The starting design was a 125-residue nanobody (VHH) directed at a RelE/ParE family toxin of a type II toxin-antitoxin system from Pseudomonadota. All structures and outcomes below were computed, and none was confirmed by experiment. Residues are numbered sequentially along each chain, without an antibody numbering scheme.

Target sequence: MQSFYPETFERDMACTEAEWLLWLPRAVGAHPYQVTGSQAQVSLGAGRLQLAWRVEPPRVIALMRLPRLALRFAFSGVSEEQRHVFMKRFDLYTQRGGG

Starting nanobody: QVQLQESGGGLVQAGGSLRLSCAASGRTSSLKAMGWFRQAPGKEREFVAAIELDWGLTKYVDSVKGRFTISRDNSKNTVYLEMNSLKPEDTAVYYCGATEKYTGNTDDPSVYDYWGQGTQVTVSS

This is the structural model for those sequences.
């Protein structure tokens, strides 16, 4: 678990887009959200989190093909404490596919 | 060290469409985001839309959602504002802004380092 979350950062997720989209509703919990293309917007009280992702070429190790997905986080109007609380849940529901 | 040039403004009837362009020149590799703001006479400059140049994350003021689309041509450092279903209240001088700051607050004009001279959009009823 990361102890500090800046307003913007990126992750390299070991998952397919289908897996990511399956996890997303549980990762954001009860927060309202909307997906458009390869982006999502999550309402966090008076602030928001914007997500963007792109599928990367698989990582190939010893005949295994490991899916990769780059994920961009951009918080706006969300305190460091609120980001930490949100990301604790987010990481719990995505840890099988994320870093 | 960065110059912004807006174009595409003009006069249009309500319900019509316009496409604004903002071309960035100079030391543009340091830019992180670009956005559109507007100012009507006697009012403060209002956020309209912004886009992160690398990731393409977009932001809109609620009054334009579903009608305006911001997009970018990263190879030319140009952003566009496609304005559809225009209303008289959209009448304003539209300014392009750009920032070198790595921030999620692209709707805040104070984070913008560079500004264009503006282009007039007038929507008649």
């Amino acid at each position: 678990m990361q102890s500090f979350y800046p307003e913007t950062f990126e992750r390299d997720m070991a998952c397919t887009e289908a897996e990511w989209l399956l996890w997303l509703p549980r990762a954001v919990g009860a927060h309202p959200y909307q997906v458009t293309g390869s982006q999502a917007q999550v309402s966090l009280g008076a602030g928001r989190l914007q997500l963007a992702w792109r599928v990367e070429p698989p990582r190939v190790i010893a005949l295994m093909r490991l899916p990769r997905l780059a994920l961009r986080f951009a918080f706006s109007g969300v305190s460091e404490e609120q980001r930490h609380v949100f990301m604790k849940r987010f990481d719990l529901y995505t840890q099988r596919g994320g870093g | 060290q960065v110059q912004l040039q807006e174009s595409g403004g003009g006069l249009v009837q309500a319900g019509g469409s316009l496409r604004l362009s903002c071309a960035a020149s100079g030391r543009t590799s340091s830019l992180k985001a670009m956005g559109w703001f507007r100012q009507a006479p006697g009012k403060e400059r209002e956020f309209v839309a912004a886009i992160e140049l690398d990731w393409g994350l977009t932001k809109y003021v609620d009054s334009v959602k579903g009608r305006f689309t911001i997009s970018r041509d990263n190879s030319k450092n140009t952003v566009y504002l496609e304005m559809n279903s225009l209303k008289p209240e959209d009448t304003a001088v539209y300014y392009c802004g750009a920032t070198e700051k790595y921030t999620g607050n692209t709707d805040d004009p104070s984070v913008y380092d560079y500004w264009g001279q503006g282009t007039q959009v007038t929507v008649s009823s």

The nanobody sat against the target's beta strands, mainly through CDR2. Its Trp55 lay against target Glu10, Ala52, Trp53, Arg54, Ala70, Leu71 and Arg72 and hydrogen bonded to Glu10, while its Leu57 covered target Gln39, Gln50, Leu51 and Ala52. Binder Gly56 and Thr58 made backbone hydrogen bonds to target Gln39 and Gln50, and binder Glu52 formed a salt bridge with target Arg72.

From CDR3, Tyr102 rested on and hydrogen bonded to target Arg72, and Asn105 hydrogen bonded to target Ser76. Like charges met where binder Asp54 approached target Glu10 and framework Lys65 approached target Arg48. Each round mutated the parent sequence, meaning the best design up to that point.

## Round 1: Gly104Met

Gly104Met, in CDR3, was predicted to be very harmful. The glycine had only grazed target Thr8, Phe75 and Ser76, yet with methionine the nanobody could not be placed reliably. The loop may have lacked room for a side chain, or needed glycine's backbone freedom. The starting design remained the parent.

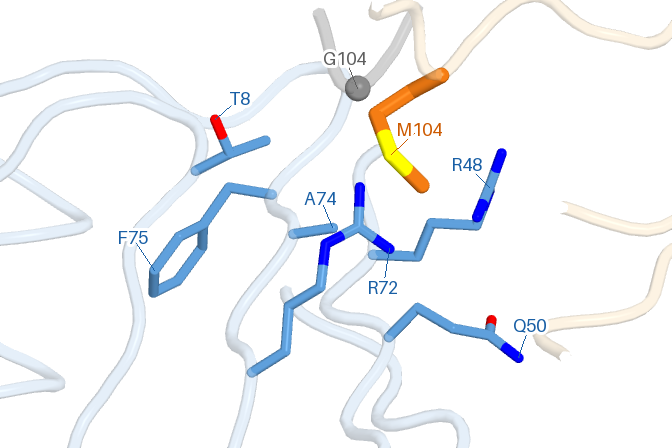
Gly104Met near target Thr8, Arg48 and Phe75, with the old residue in gray, the new one in orange and target residues in blue. These views use one predicted model apiece and draw its polar contacts as dashes; some don't hold up in repeat predictions, and the text doesn't count them.

## Round 2: Trp55Asp and Leu57Glu

With Trp55Asp and Leu57Glu together in CDR2, the modelled interface deteriorated sharply. Both original side chains had covered the strand surface around target Ala52, and the variant had no dependable binding position. Replacing nonpolar bulk with carboxylates, which are costly to bury, was the likely cause, though their shares could not be separated. Neither mutation was kept.

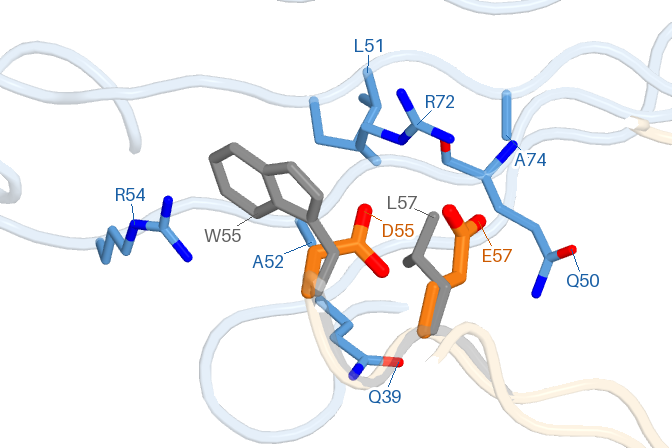
Trp55Asp and Leu57Glu near target Gln50, Ala52 and Arg54, with the variant laid onto the earlier design's pose.

## Round 3: Leu57Ile and Asn105Ser

Leu57Ile in CDR2 and Asn105Ser in CDR3 were jointly predicted to be helpful. Isoleucine kept the contact with target Ala52 and reached Arg72, leaving Gln39, Gln50 and Leu51. Serine gave up the hydrogen bond to target Ser76 and only brushed Glu7.

Binder Tyr102 lost its hydrogen bond to target Arg72 but settled against Phe9 and Glu10, and binder Gly104 gained a backbone hydrogen bond to target Thr8. Binder Gly56 and Thr58 lost their backbone bonds. The CDR3 gains may have outweighed these losses, but neither mutation could be credited alone. Both entered the parent sequence.

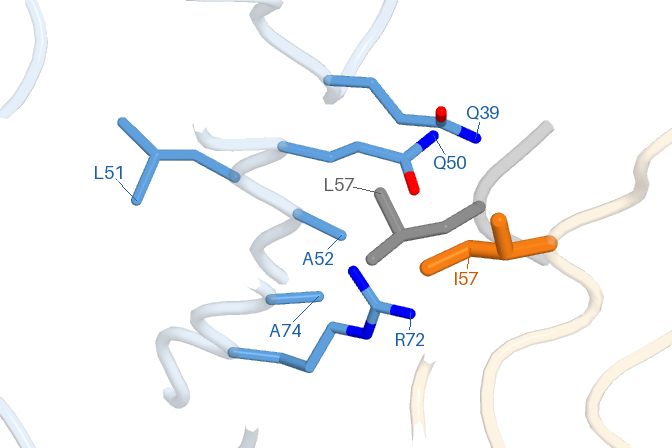
Leu57Ile among target Gln39, Gln50, Ala52 and Arg72.

## Round 4: Tyr102Lys

Tyr102Lys was predicted to be harmless but brought no gain. The tyrosine had lain along target Thr8, Phe9 and Glu10, hydrogen bonding to Glu10. Lysine formed a salt bridge with Glu10 but put its positive charge near target Arg72, and the effects may have cancelled. CDR2 gained backbone bonds to target Gln39, while binder Gly104 lost its bond to Thr8. The parent kept tyrosine.

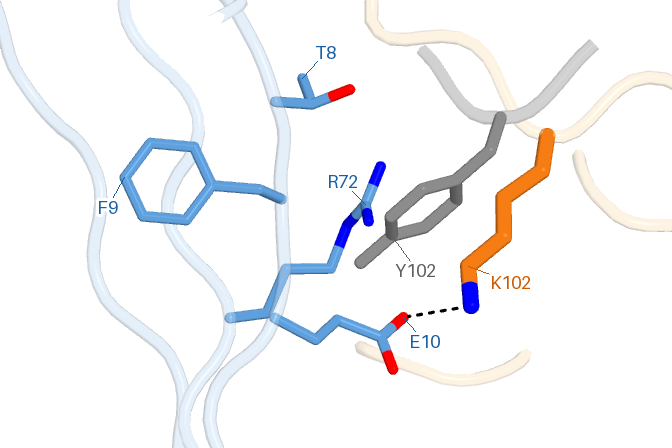
Tyr102Lys beside target Thr8, Phe9, Glu10 and Arg72.

## Round 5: Ile57Asn and Tyr102Leu

Combining Ile57Asn with Tyr102Leu was expected to reduce affinity greatly. No credible complex emerged, so the new contacts were unknown. Asparagine replaced a nonpolar group lying against target Ala52 and Arg72, and leucine could not repeat tyrosine's hydrogen bond to target Glu10. Either change could have been responsible, and both were dropped.

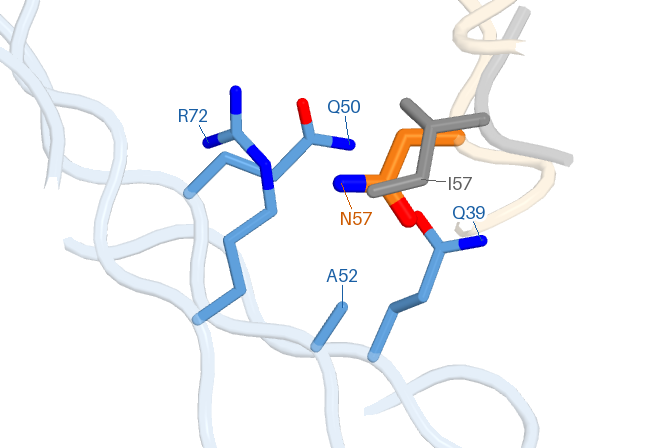
Ile57Asn near target Gln39, Gln50, Ala52 and Arg72.

## Round 6: Ile57Glu

Ile57Glu alone made the modelled interface deteriorate severely. Isoleucine had touched target Ala52 and Arg72, whereas the glutamate variant had no trustworthy placement. The nearby arginine evidently did not compensate for a charge over the alanine's methyl group. This also suggested that Glu57 could have sufficed for the result of round 2. Isoleucine stayed.

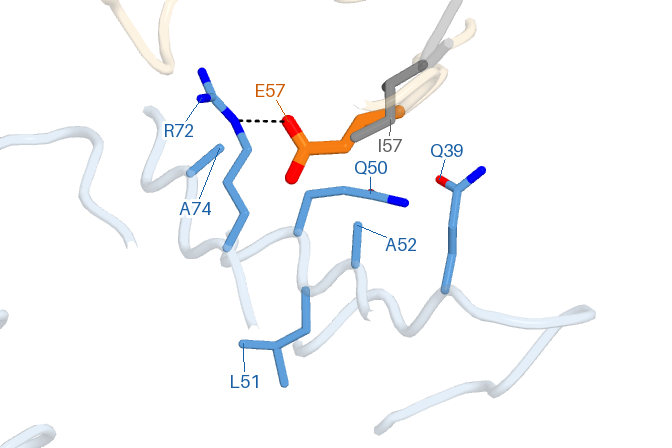
Ile57Glu near target Gln50, Leu51, Ala52 and Arg72.

## Round 7: Lys59Thr

The modelled interface improved with Lys59Thr in CDR2. Lysine had made no consistent contact, while the shorter threonine hydrogen bonded to target Gln50. The nanobody shifted, restoring the backbone bonds from its Gly56 and Thr58 to target Gln39 and Gln50. Binder Ile57 traded target Arg72 for Gln50, and binder Tyr102 drew away from target Thr8 and Phe9. A closer fit of CDR2 against the strands probably explained the gain, and Thr59 was carried forward.

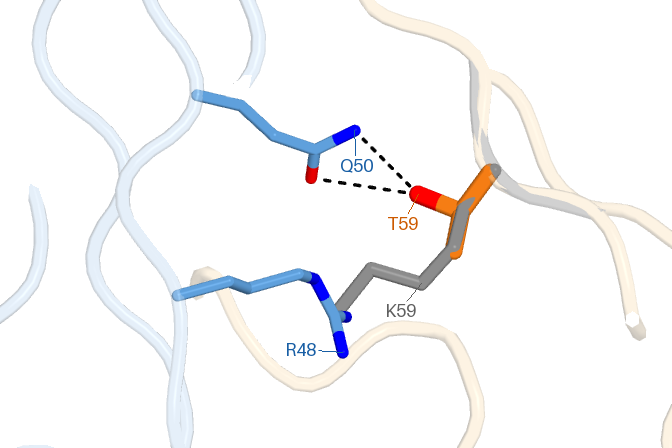
Lys59Thr near target Arg48 and Gln50, with the old binder laid onto the new pose.

## Round 8: Tyr102Gln and Gly104Lys

The CDR3 pair Tyr102Gln and Gly104Lys was predicted to be strongly harmful. In the parent, Tyr102 only skimmed target Thr8 and Arg72, while the Gly104 backbone hydrogen bonded to target Glu7 and Arg48. The variant's position was too uncertain to interpret. Round 1 made the loss of glycine a suspect, but glutamine's effect was not isolated. The pair was discarded.

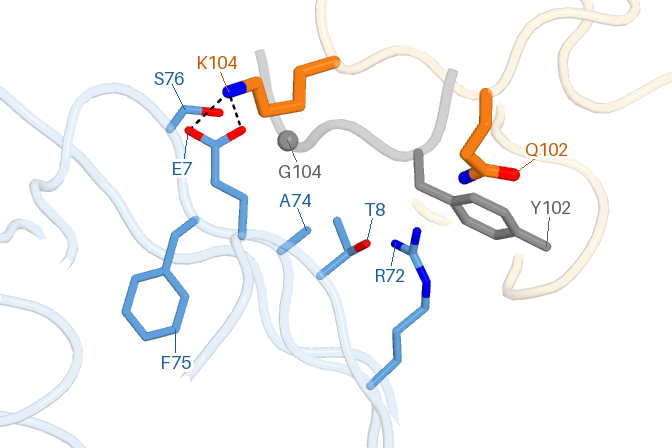
Gly104Lys and Tyr102Gln near target Glu7, Thr8, Arg72 and Phe75.

## Round 9: Gly104His

A large reduction in affinity was expected from Gly104His. Glycine's backbone bonds to target Glu7 and Arg48 gave way to a complex that could not be modelled with confidence. Since methionine and histidine differ chemically but fared alike, crowding or backbone strain seemed the likeliest explanation. Glycine was retained.

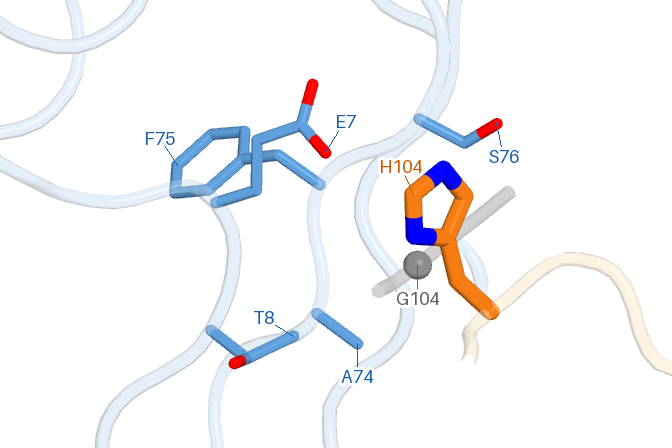
Gly104His near target Glu7, Thr8, Phe75 and Ser76.

## Round 10: Thr59Ser

Thr59Ser caused a marked deterioration of the modelled interface. Serine still hydrogen bonded to target Gln50, so the contacts did not explain the loss. Threonine's extra methyl group may have oriented the hydroxyl or steadied the local backbone. The parent sequence was unchanged.

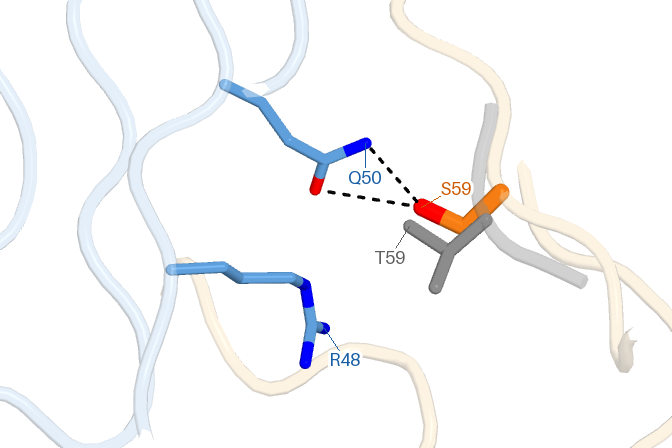
Thr59Ser beside target Arg48 and Gln50.

## Round 11: Tyr102Asp

Tyr102Asp was expected to enhance affinity. Where tyrosine had made only glancing contact with target Thr8 and Arg72, aspartate nestled against Thr8, hydrogen bonded to it and formed a salt bridge with Arg72. A short carboxylate appeared well matched to a site offering a hydroxyl and a positive charge. This variant became the parent sequence.

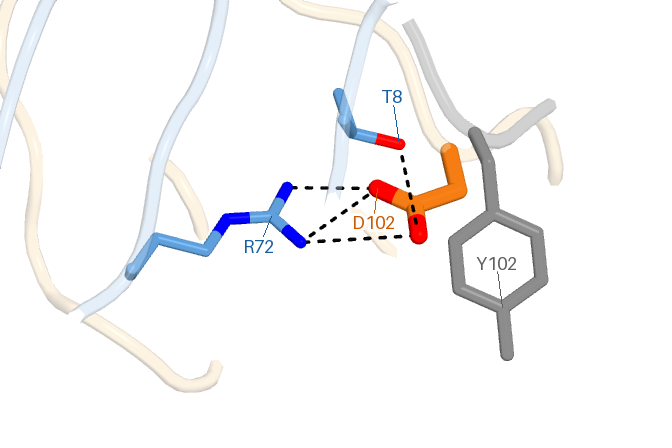
Tyr102Asp with target Thr8 and Arg72.

## Round 12: Thr106Ile

Thr106Ile, in CDR3, left the modelled interface essentially unchanged. Both side chains made only marginal contact with target Arg48, so the added nonpolar surface probably had little to cover. The mutation was not adopted.

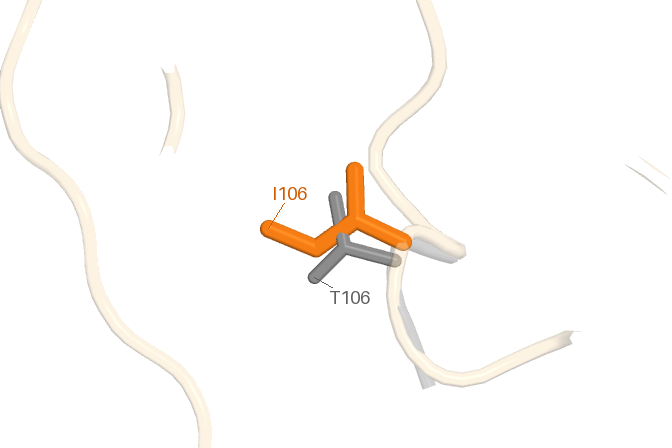
Thr106Ile, with no target residue close enough to be drawn.

## Round 13: Asp102Trp

Asp102Trp was predicted to be highly harmful. Tryptophan spread over target Thr8, Phe9 and Arg72 and made a backbone hydrogen bond to Thr8, but it removed aspartate's salt bridge. CDR2 was disturbed too: binder Asp54 switched its salt bridge from target Arg54 to Arg72, Trp55 left target Glu10, and Gly56 lost its bond to target Gln39. The large ring seemed to gain contact at the expense of the overall fit. Aspartate stayed.

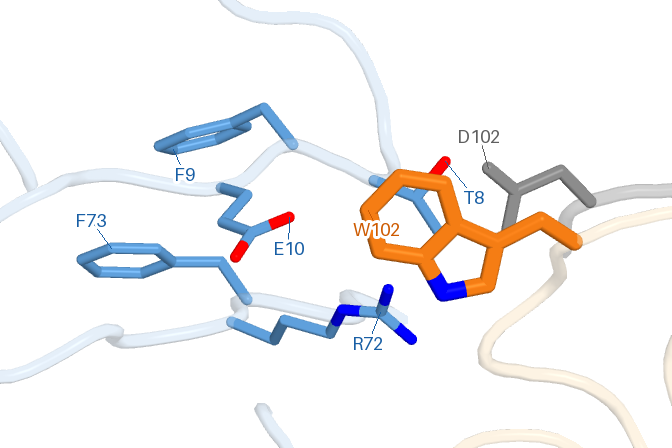
Asp102Trp near target Thr8, Phe9, Glu10 and Arg72.

## Round 14: Asp107Pro

The modelled interface deteriorated greatly with Asp107Pro in CDR3. Aspartate had formed a salt bridge with target Arg48, and proline had no lasting contact. The hydrogen bonds from binder Gly104 to target Arg48 and from binder Ser105 to target Ser76 also disappeared, suggesting that the rigid ring had reshaped the loop. Proline was rejected.

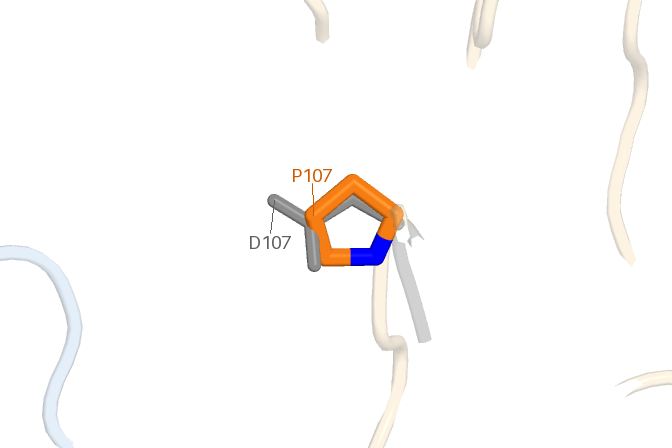
Asp107Pro, with the old binder laid onto the new pose and no target residue close enough to be drawn.

## Round 15: Ser105Tyr

Ser105Tyr was expected to reduce affinity, though less drastically than the previous mutation. In the parent, serine hydrogen bonded to target Ser76. Tyrosine instead leaned on target Glu7, Ser76 and Gly77 and hydrogen bonded to the Gly77 backbone. These added contacts did not account for the decline, although a small polar residue may simply have suited this edge of the site better. Serine was kept.

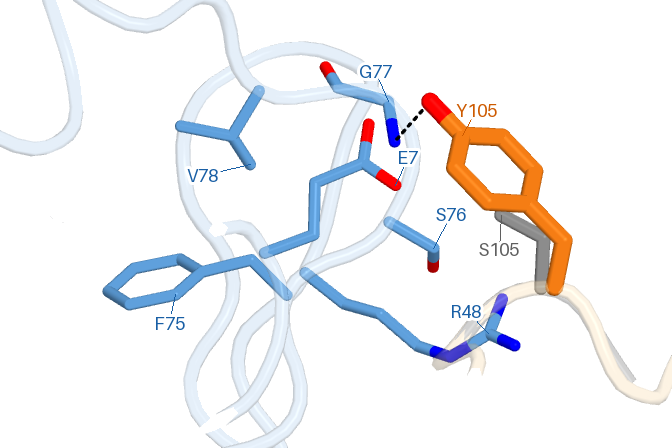
Ser105Tyr near target Glu7, Ser76 and Gly77.

## Round 16: Ile57Pro

Ile57Pro was predicted to do substantial harm. Proline preserved isoleucine's contacts with target Gln50 and Ala52 and added Gln39, while binder Trp55 reached target Leu71. However, neighboring Gly56 lost its backbone hydrogen bond to target Gln39. Proline restricts the backbone and lacks an amide hydrogen, so it may have distorted this stretch of CDR2. The parent kept isoleucine.

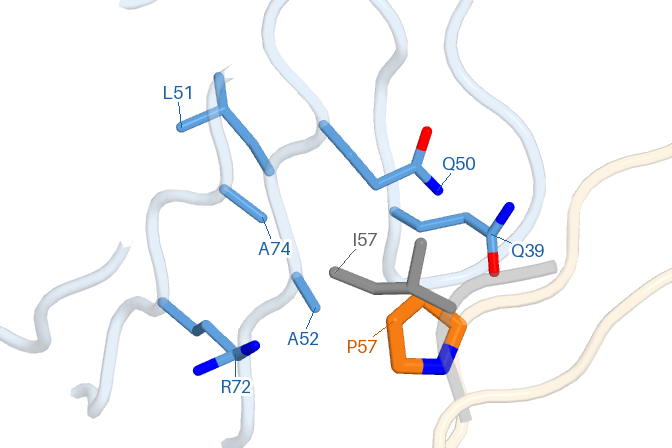
Ile57Pro among target Gln39, Gln50 and Ala52.

## Round 17: Glu52Trp

With Glu52Trp in CDR2, affinity was expected to fall steeply. The salt bridge to target Arg72 was replaced by ring contacts with Arg72 and Ala74. Binder Asp54 lost its salt bridge and backbone bond to target Arg54 and ended up near the like-charged Glu10, and binder Asp102 loosened against target Thr8. Added bulk apparently could not make up for the disrupted charge pairs. Glutamate remained.

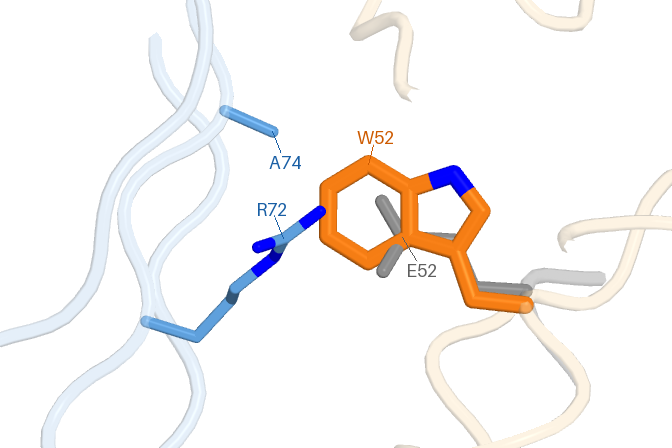
Glu52Trp beside target Arg72 and Ala74.

## Round 18: Thr58Ile

Thr58Ile, in CDR2, was predicted to be harmless, with no clear benefit. The backbone hydrogen bond to target Gln50 persisted, joined by one to Gln39. Because this position worked through its backbone, exchanging one beta-branched side chain for another probably mattered little. The parent kept threonine.

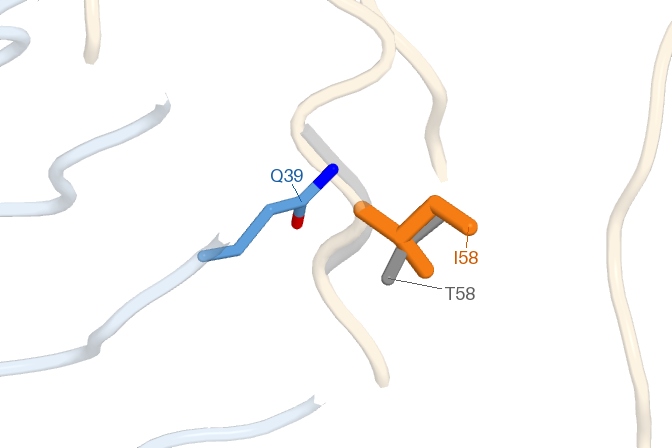
Thr58Ile near target Gln39.

## Round 19: Asp107Gln

Asp107Gln was expected to leave affinity about the same. Glutamine replaced the salt bridge to target Arg48 with hydrogen bonds to Arg48 and Ser76. Set beside round 14, this suggested that the charge was dispensable provided polar contact and loop shape survived. The mutation was not carried forward.

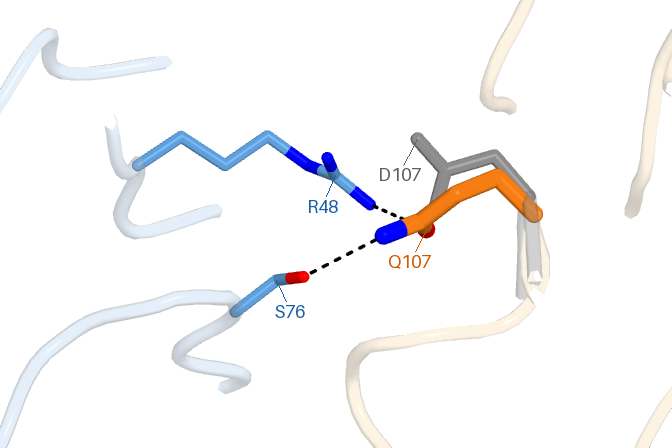
Asp107Gln with target Arg48 and Ser76.

## The final design and what the target favored

The best design overall came from round 11 and carried Leu57Ile, Lys59Thr, Tyr102Asp and Asn105Ser. Its interface was modelled with confidence and was greatly improved over the start, although framework Lys76 lay near the like-charged target Arg54.

Final nanobody: QVQLQESGGGLVQAGGSLRLSCAASGRTSSLKAMGWFRQAPGKEREFVAAIELDWGITTYVDSVKGRFTISRDNSKNTVYLEMNSLKPEDTAVYYCGATEKDTGSTDDPSVYDYWGQGTQVTVSS

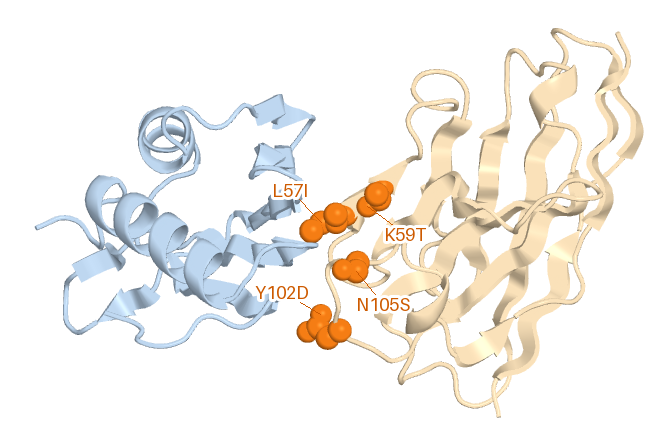
The final complex, with the target in pale blue, the binder in pale orange and the side chains that differ from the start as orange spheres.

The predictions favored a nonpolar CDR2 center over the strands around target Ala52, supplied by binder Trp55 and Ile57, although Trp55 was never mutated alone. Beside it, the backbones of binder Gly56 and Thr58 bonded to target Gln39 and Gln50. Position 58 accepted isoleucine, whereas position 59 did best with threonine, for which even serine was a poor substitute.

Around this center, the predictions favored acidic or polar partners for the target's arginines: binder Glu52 and Asp102 for Arg72, Asp54 for Arg54, and aspartate or glutamine at 107 for Arg48. CDR3 did best with glycine at 104 and a small polar residue at 105 facing target Ser76, while position 106 was indifferent to threonine or isoleucine.

The changes to avoid, on these predictions, were a negative charge at binder position 57, proline at 57 or 107, and a bulky side chain at 104. Tryptophan at 52 or 102 and tyrosine at 105 were also disfavored, since each touched more of the target yet gave a poorer modelled interface than the smaller polar residue it replaced.